User: The target is a DUF4911 domain-containing protein from a Deltaproteobacteria bacterium.

Target sequence: MVVTRRVTDVVPIYLALPPREIAYVKFVFESYEGVAVVRTLDRHAAHLVVLVAPDFEADARAVVRSLAGEGACAETGPPAGFDGDWLGPED

Starting nanobody, numbered sequentially: EVQLVESGGGLVQPGGSLRLSCAASDYWSSINLIGWYRQAPGKGREFVAAINKDGGTEYADSVKGRFTISRDNSKNTVYLQMNSLRAEDTAVYYCAALAKLRTLRFYWGQGTQVTVSS

Predicted complex (target, then binder):
């Protein structure tokens, strides 16, 4: 039982993907309630971050592997110059 | 484990319509997301449409307004109604389901050919 869970305790997974796949990839992760929240880091360069609850990291990485296997995305490091501020405006 | 059977593909003239079906033989209640991808010759596989357990839907921009995804839980089946078909819709259409039996993964059907030809 987790007594206290900080909202900011998340595992970030950075994804690069074609712009046409952004809505689909967000839909996939957000269809599993409680696993992850997806934020767009750069709509034009088509970078996303998947903010995963620590208890669900294995599931989230399984989804990433499946999506990468079909060519929808690739896992990356943080975009160049990104300072880790996921909570700011997406635009 | 999750077996998906597509049907409804065929040859149609531009402007025509087809309805694809995807029946899941087992584990329907374990499928959280199910939808359609397509692959044209010499191209990568591309997302078309998906529907989740809550009835939420998502479409590729290239098919919005022309294609409609729906589900019938009593038949364990998802449908893709394709209207106003164009030559660029020609592809093999694959049904895919995201489910967790032991691990969370995608399950794929074998595909059904859709050809739009004048």

Expert: None of these binders has been made or tested, so every structure and binding effect here is a prediction.

User: The first step is E58D/F106A. The binder's Glu58, in CDR2, rests against the target's Ala23 and Phe27, and its Phe106, in CDR3, against Ser66. True or false: the pair is predicted to favor binding.

Expert: False; predicted binding falls sharply, with no reliable pose. Both side chains get shorter and may no longer reach the target, though either could be responsible. The starting sequence remains the working design.

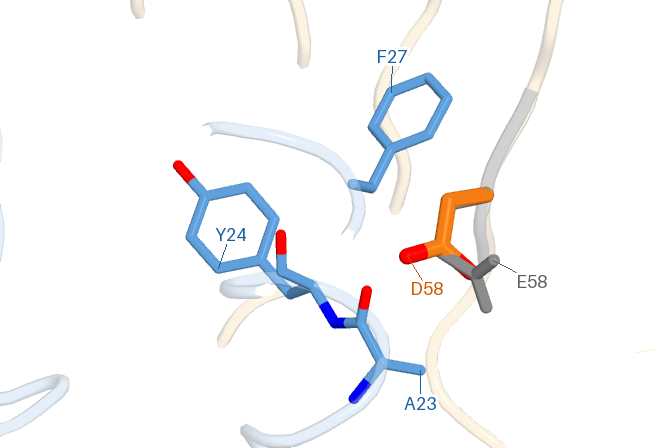
E58D overlaid on the earlier pose near the target's Ala23, Tyr24 and Phe27, with the old side chain gray, the new one orange and target residues blue. Only one of the repeated predictions is pictured each time, with dashes for its possible hydrogen bonds; the text counts only contacts that most of the models share.

User: Asn32, in the binder's CDR1, lies against the target's Tyr32. Should I expect N32L to boost binding?

Expert: No, expect about the same. Leucine keeps that contact, while the binder's Leu33 loses the target's Phe27. A nonpolar side chain of similar size apparently adds little, and Asn32 stays.

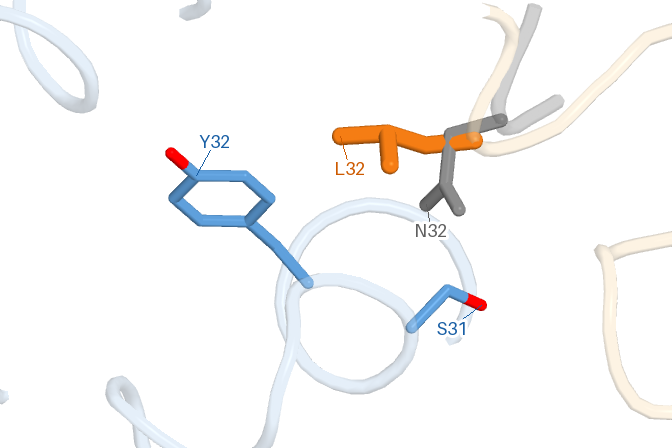
N32L beside the target's Ser31 and Tyr32.

User: The binder's Leu33 touches the target's Phe27 and Val28. Its Leu98, in CDR3, touches the target's Tyr32 and hydrogen-bonds to it through the backbone. Statement: L33G/L98Y would impair recognition. True?

Expert: True, predicted recognition is impaired, and the placement becomes uncertain. Glycine removes a hydrophobic side chain, which could be costly, but this step cannot separate the two mutations. Neither is kept.

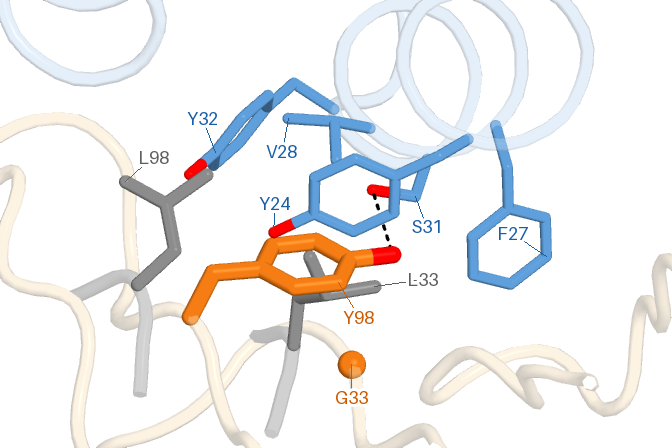
L33G/L98Y near the target's Phe27, Val28 and Tyr32.

User: The binder's Glu58 still meets the target's Ala23 and Phe27, and Phe106 meets Ser66. Tell me if E58Q/F106I compromises binding.

Expert: Yes, modelled binding is compromised, and no dependable pose emerges. Losing the charge or the aromatic ring might matter, but the cause is unresolved. Both original residues stay.

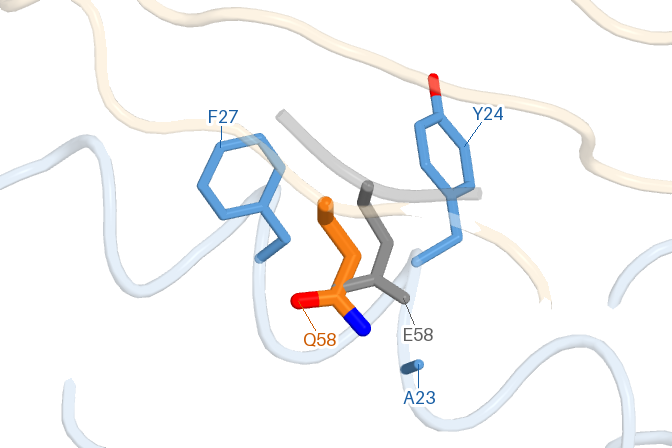
E58Q near the target's Ala23, Tyr24 and Phe27.

User: Leu104, in the binder's CDR3, sits among the target's Tyr32, Asp59 and Val63. Does L104Y disrupt association?

Expert: Yes, it is predicted to, leaving no clear binding arrangement. Tyrosine is probably too bulky for this spot, so leucine stays.

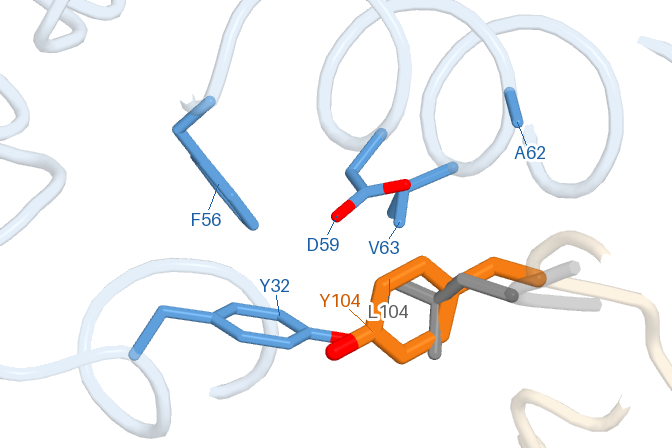
L104Y among the target's Tyr32, Asp59, Ala62 and Val63.

User: Back at the binder's Asn32, which contacts the target's Tyr32, in which direction does N32F push binding?

Expert: Upward, in the prediction. Phenylalanine keeps that contact, and the binder's Phe106 gains one with the target's Val28. A flat ring may suit the neighboring tyrosine better than asparagine or leucine does. N32F joins the working design.

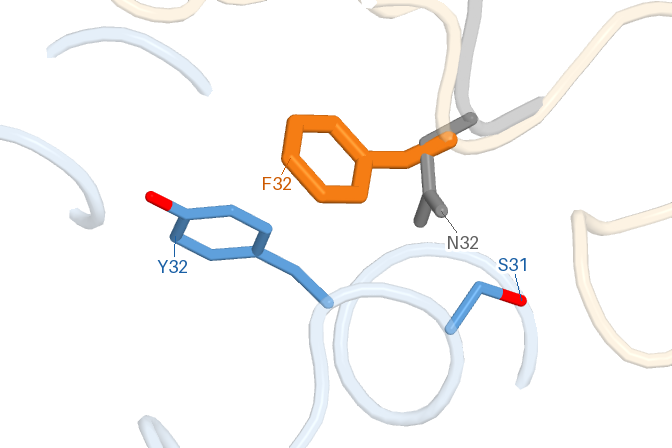
N32F beside the target's Ser31 and Tyr32.

User: The binder's Leu104 contacts the target's Tyr32, Asp59 and Val63. True or false: relative to the working design, L104I would favor binding.

Expert: True, as modelled, and it is carried forward. Isoleucine touches the same residues. The binder's Phe32 gains the target's Ser31, while Ala50 loses Phe27 and Phe106 loses Val28. These contacts do not explain the gain, though branching nearer the backbone may fit better.

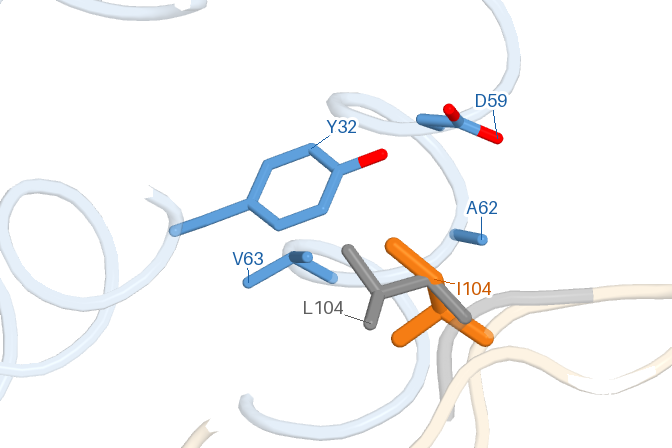
L104I among the target's Tyr32, Asp59, Ala62 and Val63.

User: Asn52, in the binder's CDR2, lies against the target's Phe27 and Ser31 and hydrogen-bonds to that serine. Should I expect N52F to boost binding?

Expert: No, expect a steep decline, with no trustworthy pose. Phenylalanine is larger and cannot make the hydrogen bond, and either could matter. Asn52 stays.

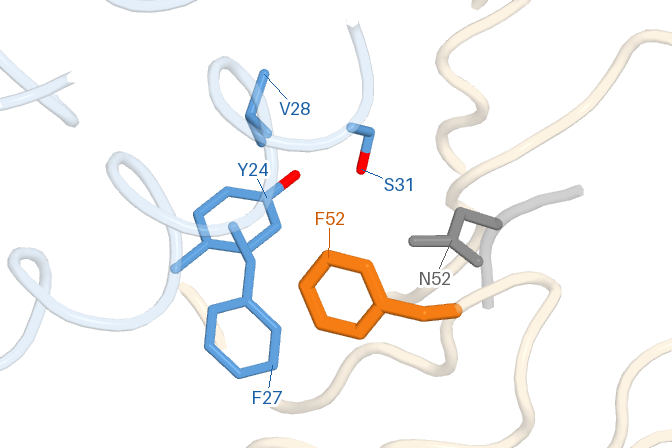
N52F near the target's Phe27, Val28 and Ser31.

User: The binder's Leu33 covers the target's Phe27 and Val28, and Ile104 meets Tyr32, Asp59 and Val63. Statement: L33E/I104V would impair recognition. True?

Expert: True, predicted recognition suffers badly, and the pose is unresolved. A charge on that hydrophobic patch is a plausible cause, although the valine is not assessed separately. The pair is dropped.

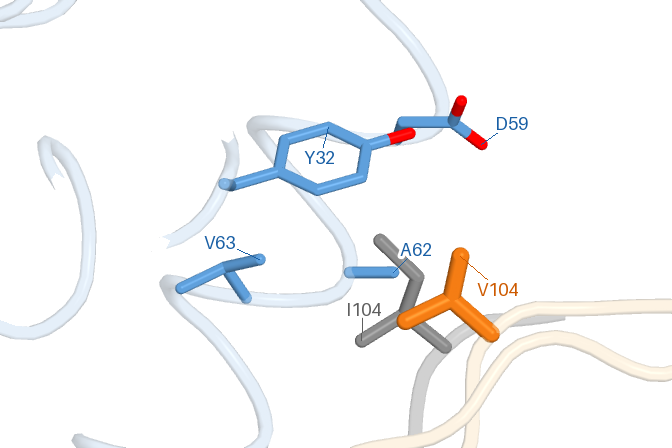
I104V overlaid on the earlier pose, among the target's Tyr32, Asp59, Ala62 and Val63.

User: Tell me if N52Y compromises binding. It replaces the binder asparagine that touches the target's Phe27 and bonds to Ser31.

Expert: Yes, severely in the prediction, with no settled placement. Tyrosine can hydrogen-bond, but its hydroxyl sits at the far end of a ring and probably cannot stand in for the short amide. It is not kept.

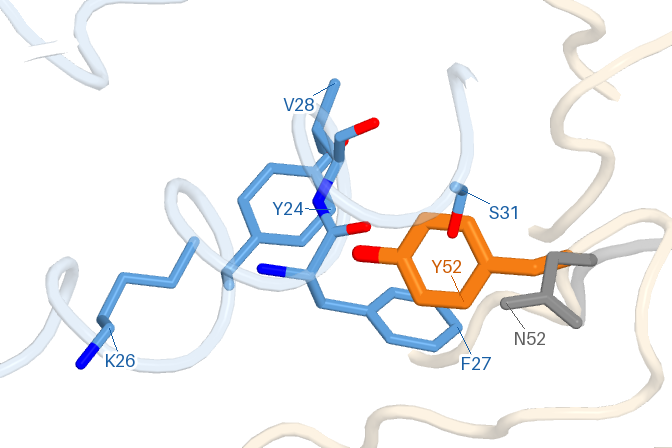
N52Y overlaid on the earlier pose, near the target's Phe27 and Ser31.

User: Does N52D, at that same contact with the target's Phe27 and Ser31, disrupt association?

Expert: Yes, computed association is heavily disrupted, and no convincing pose remains. Aspartate matches asparagine in size, so bulk is not the whole story. The site may need a hydrogen-bond donor or tolerate charge poorly. Asn52 stays.

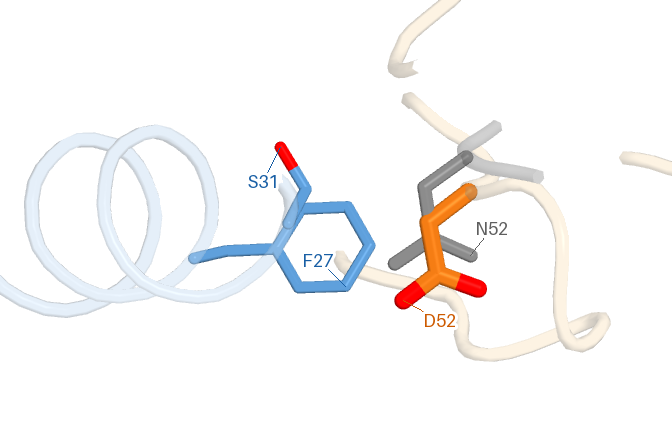
N52D beside the target's Phe27 and Ser31.

User: The binder's Phe32 touches the target's Ser31 and Tyr32, and Ile104 touches Tyr32, Asp59 and Val63. In which direction does F32D/I104P push binding?

Expert: Downward, by prediction. Aspartate touches and hydrogen-bonds to the target's Tyr32 but loses Ser31, while proline keeps only Asp59 and Val63. The binder's Ala50 picks up the target's Phe27, and Leu98 picks up Tyr32 and Val63. These gains seemingly cannot offset the nonpolar cover the two replaced residues provided, and the pair is dropped.

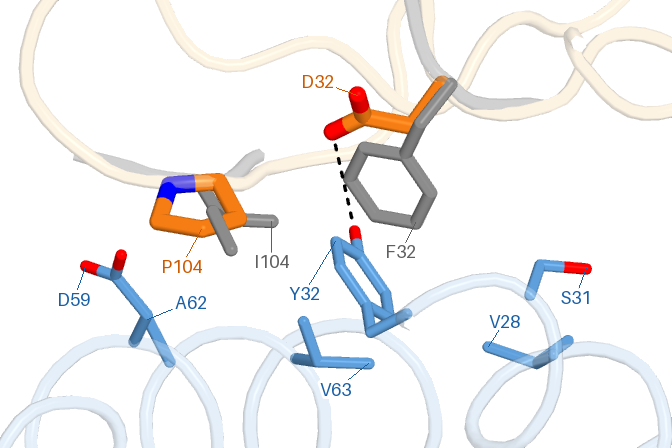
F32D/I104P near the target's Ser31, Tyr32, Asp59 and Val63.

User: The binder's Leu33 contacts the target's Phe27 and Val28, while Leu98 now only grazes Val28 and Ser66. True or false: L33F/L98Y would favor binding.

Expert: True, predicted binding improves, and both enter the working design. Phe33 adds the target's Ser31 to its contacts. Tyr98 lies against Val28, Val63 and Ser66 and hydrogen-bonds to that serine. The binder's Lys100 gains a hydrogen bond to the target's Tyr32, while Phe106 loses Ser66 and Trp108 loses Glu70.

The rings probably cover the hydrophobic helix surfaces more fully, though neither earns the credit alone. The earlier decline with L98Y may therefore reflect its partner, L33G.

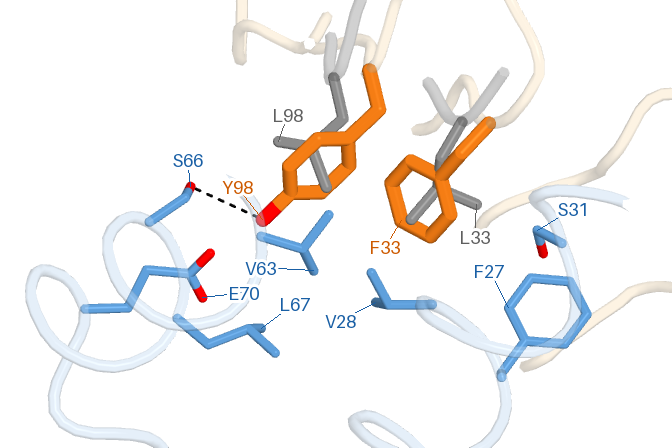
L33F/L98Y near the target's Phe27, Val28, Ser31, Val63 and Ser66.

User: The binder's Phe32 meets the target's Ser31 and Tyr32, and Ile104 meets Tyr32, Asp59 and Val63. Should I expect F32W/I104V to boost binding?

Expert: Yes, a boost is predicted, and both are carried forward. Tryptophan keeps the old contacts and also reaches the target's Val28 and Val63. Valine trades Val63 for Ala62, and the binder's Lys100 loses its hydrogen bond to the target's Tyr32. The larger ring may bridge the two helices while valine makes room, but their contributions are not separated.

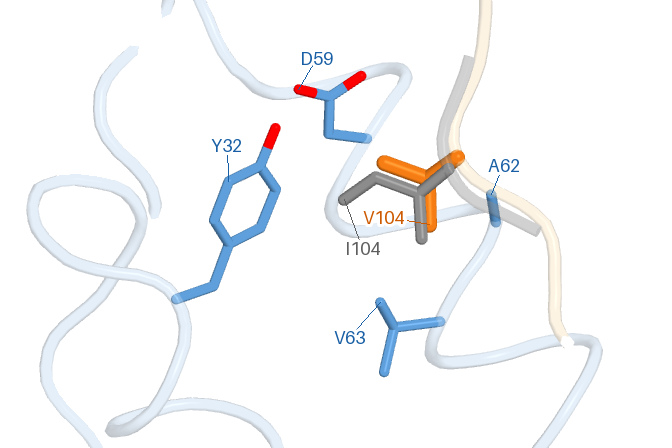
I104V among the target's Tyr32, Asp59, Ala62 and Val63.

User: Ala50, in the binder's CDR2, just brushes the target's Phe27. Statement: A50N would impair recognition. True?

Expert: True, modelled recognition is greatly impaired, with no reliable pose. A larger, polar group may crowd that ring, so even a light contact can mark a tight space. Alanine stays.

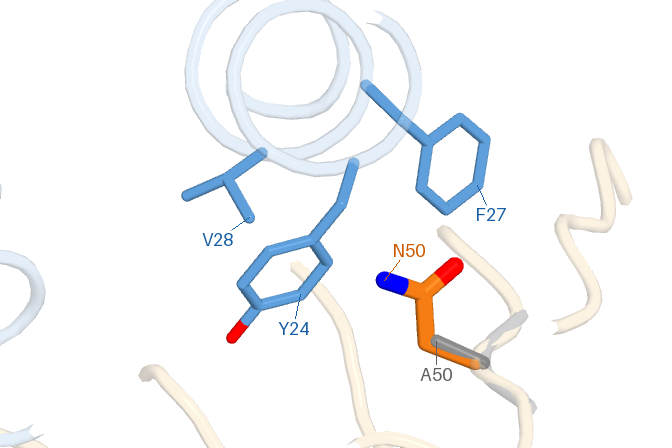
A50N overlaid on the earlier pose, near the target's Tyr24, Phe27 and Val28.

User: The binder's Tyr98 touches the target's Val28 and Val63 and bonds to Ser66, while Val104 touches Tyr32, Asp59 and Ala62. Tell me if Y98R/V104W compromises binding.

Expert: Yes, predicted binding drops steeply, and the placement is uncertain. Arginine would bring charge to the target's valines, and tryptophan adds bulk where tyrosine fared poorly. Either could be responsible, and neither is kept.

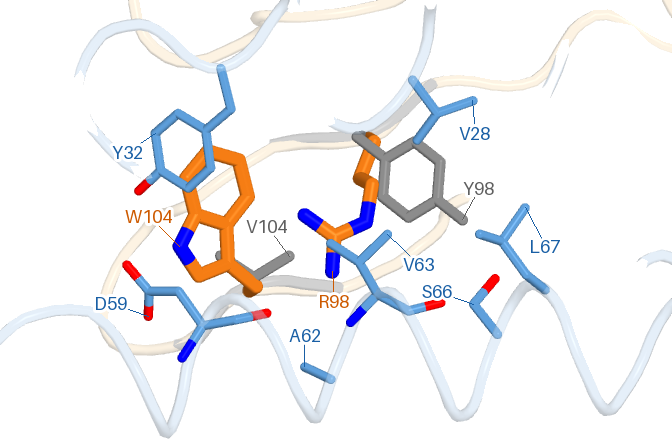
Y98R/V104W overlaid on the earlier pose, near the target's Val28, Tyr32, Asp59, Val63 and Ser66.

User: The binder's Phe33 rests on the target's Phe27 and Val28. Does F33R disrupt association?

Expert: Yes, it is predicted to do so severely, leaving no credible pose. Like the earlier glutamate, arginine offers a charge to a patch that seems to prefer hydrophobic partners. Phe33 stays.

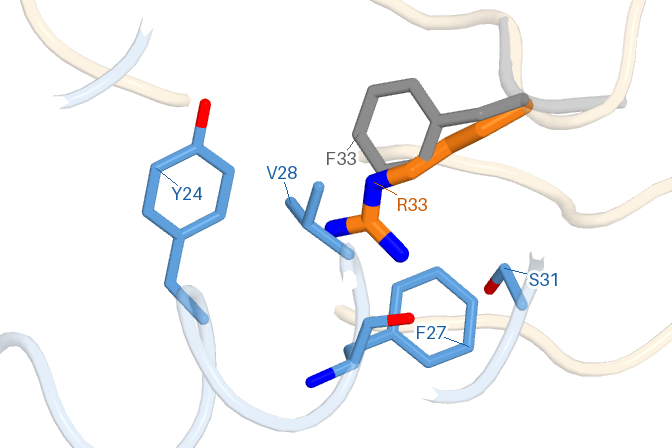
F33R overlaid on the earlier pose, near the target's Phe27, Val28 and Ser31.

User: The binder's Trp32 spans the target's Val28, Ser31, Tyr32 and Val63. In which direction does W32L push binding?

Expert: Sharply downward in the prediction, with no clear pose. Leucine roughly matched asparagine earlier, but probably cannot fill the space tryptophan covers, especially with the smaller valine now at binder position 104. Trp32 stays.

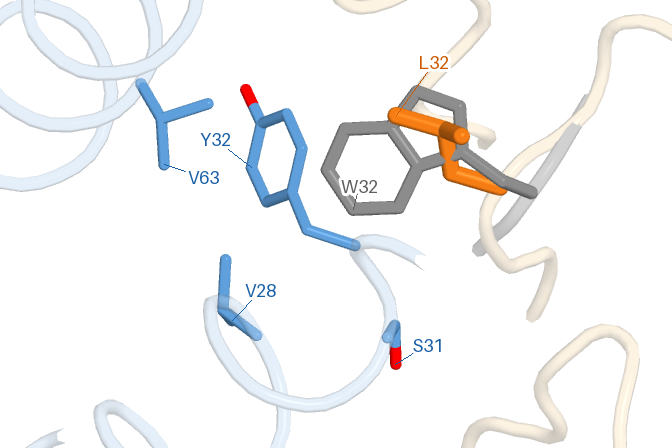
W32L near the target's Val28, Ser31, Tyr32 and Val63.

User: The binder's Asn52 still touches the target's Phe27 and bonds to Ser31. True or false: N52H would favor binding.

Expert: False; it is predicted to disfavor binding strongly, and the pose is unresolved. Histidine can donate a hydrogen bond, so that ability alone seems insufficient. Asparagine's compact, neutral amide is probably what fits, and it stays.

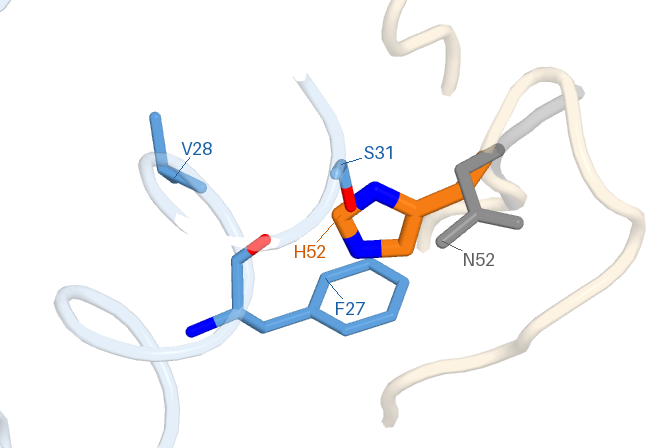
N52H overlaid on the earlier pose, near the target's Phe27, Val28 and Ser31.

User: Which design comes out best, and what does this target want from a binder?

Expert: The best carries N32W/L33F/L98Y/L104V. It has a confidently modelled interface and is predicted to bind far better than the starting nanobody.

Final sequence: EVQLVESGGGLVQPGGSLRLSCAASDYWSSIWFIGWYRQAPGKGREFVAAINKDGGTEYADSVKGRFTISRDNSKNTVYLQMNSLRAEDTAVYYCAAYAKLRTVRFYWGQGTQVTVSS

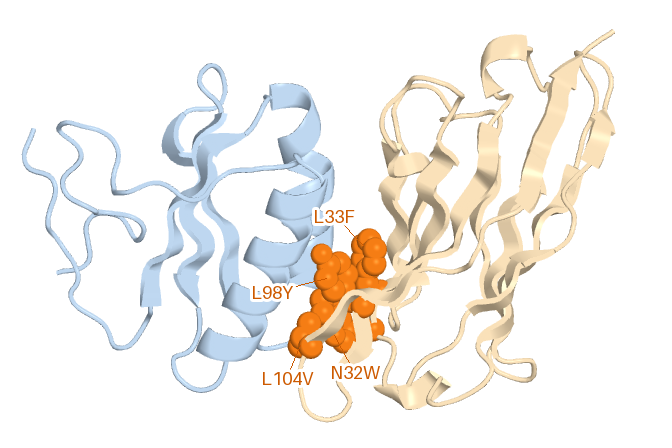
The whole final complex, with the target pale blue, the binder pale orange and side chains that differ from the start as orange spheres.

The predictions favor aromatic side chains over the target's two helices: binder Trp32 across Val28, Ser31, Tyr32 and Val63, Phe33 on Phe27 and Val28, and Tyr98 on both valines with a hydrogen bond to Ser66. Around these they favor compact residues in the binder, with Ala50 left small, Asn52 bonding to the target's Ser31, and a branched aliphatic residue such as isoleucine or valine at 104.

The modelled interface also retains the binder's framework Tyr37 and Phe47 on the target's Tyr24, Glu58 against Ala23 and Phe27, and a salt bridge from Lys100 to Asp59, although none of these was changed on its own. The binder's Asp54 lies near the target's Glu33, a possible repulsion that remains unexplored.

The predictions argue against replacing Asn52, enlarging Ala50, shrinking Trp32, putting a large ring at binder position 104, or bringing charge onto the target's Phe27 and Val28.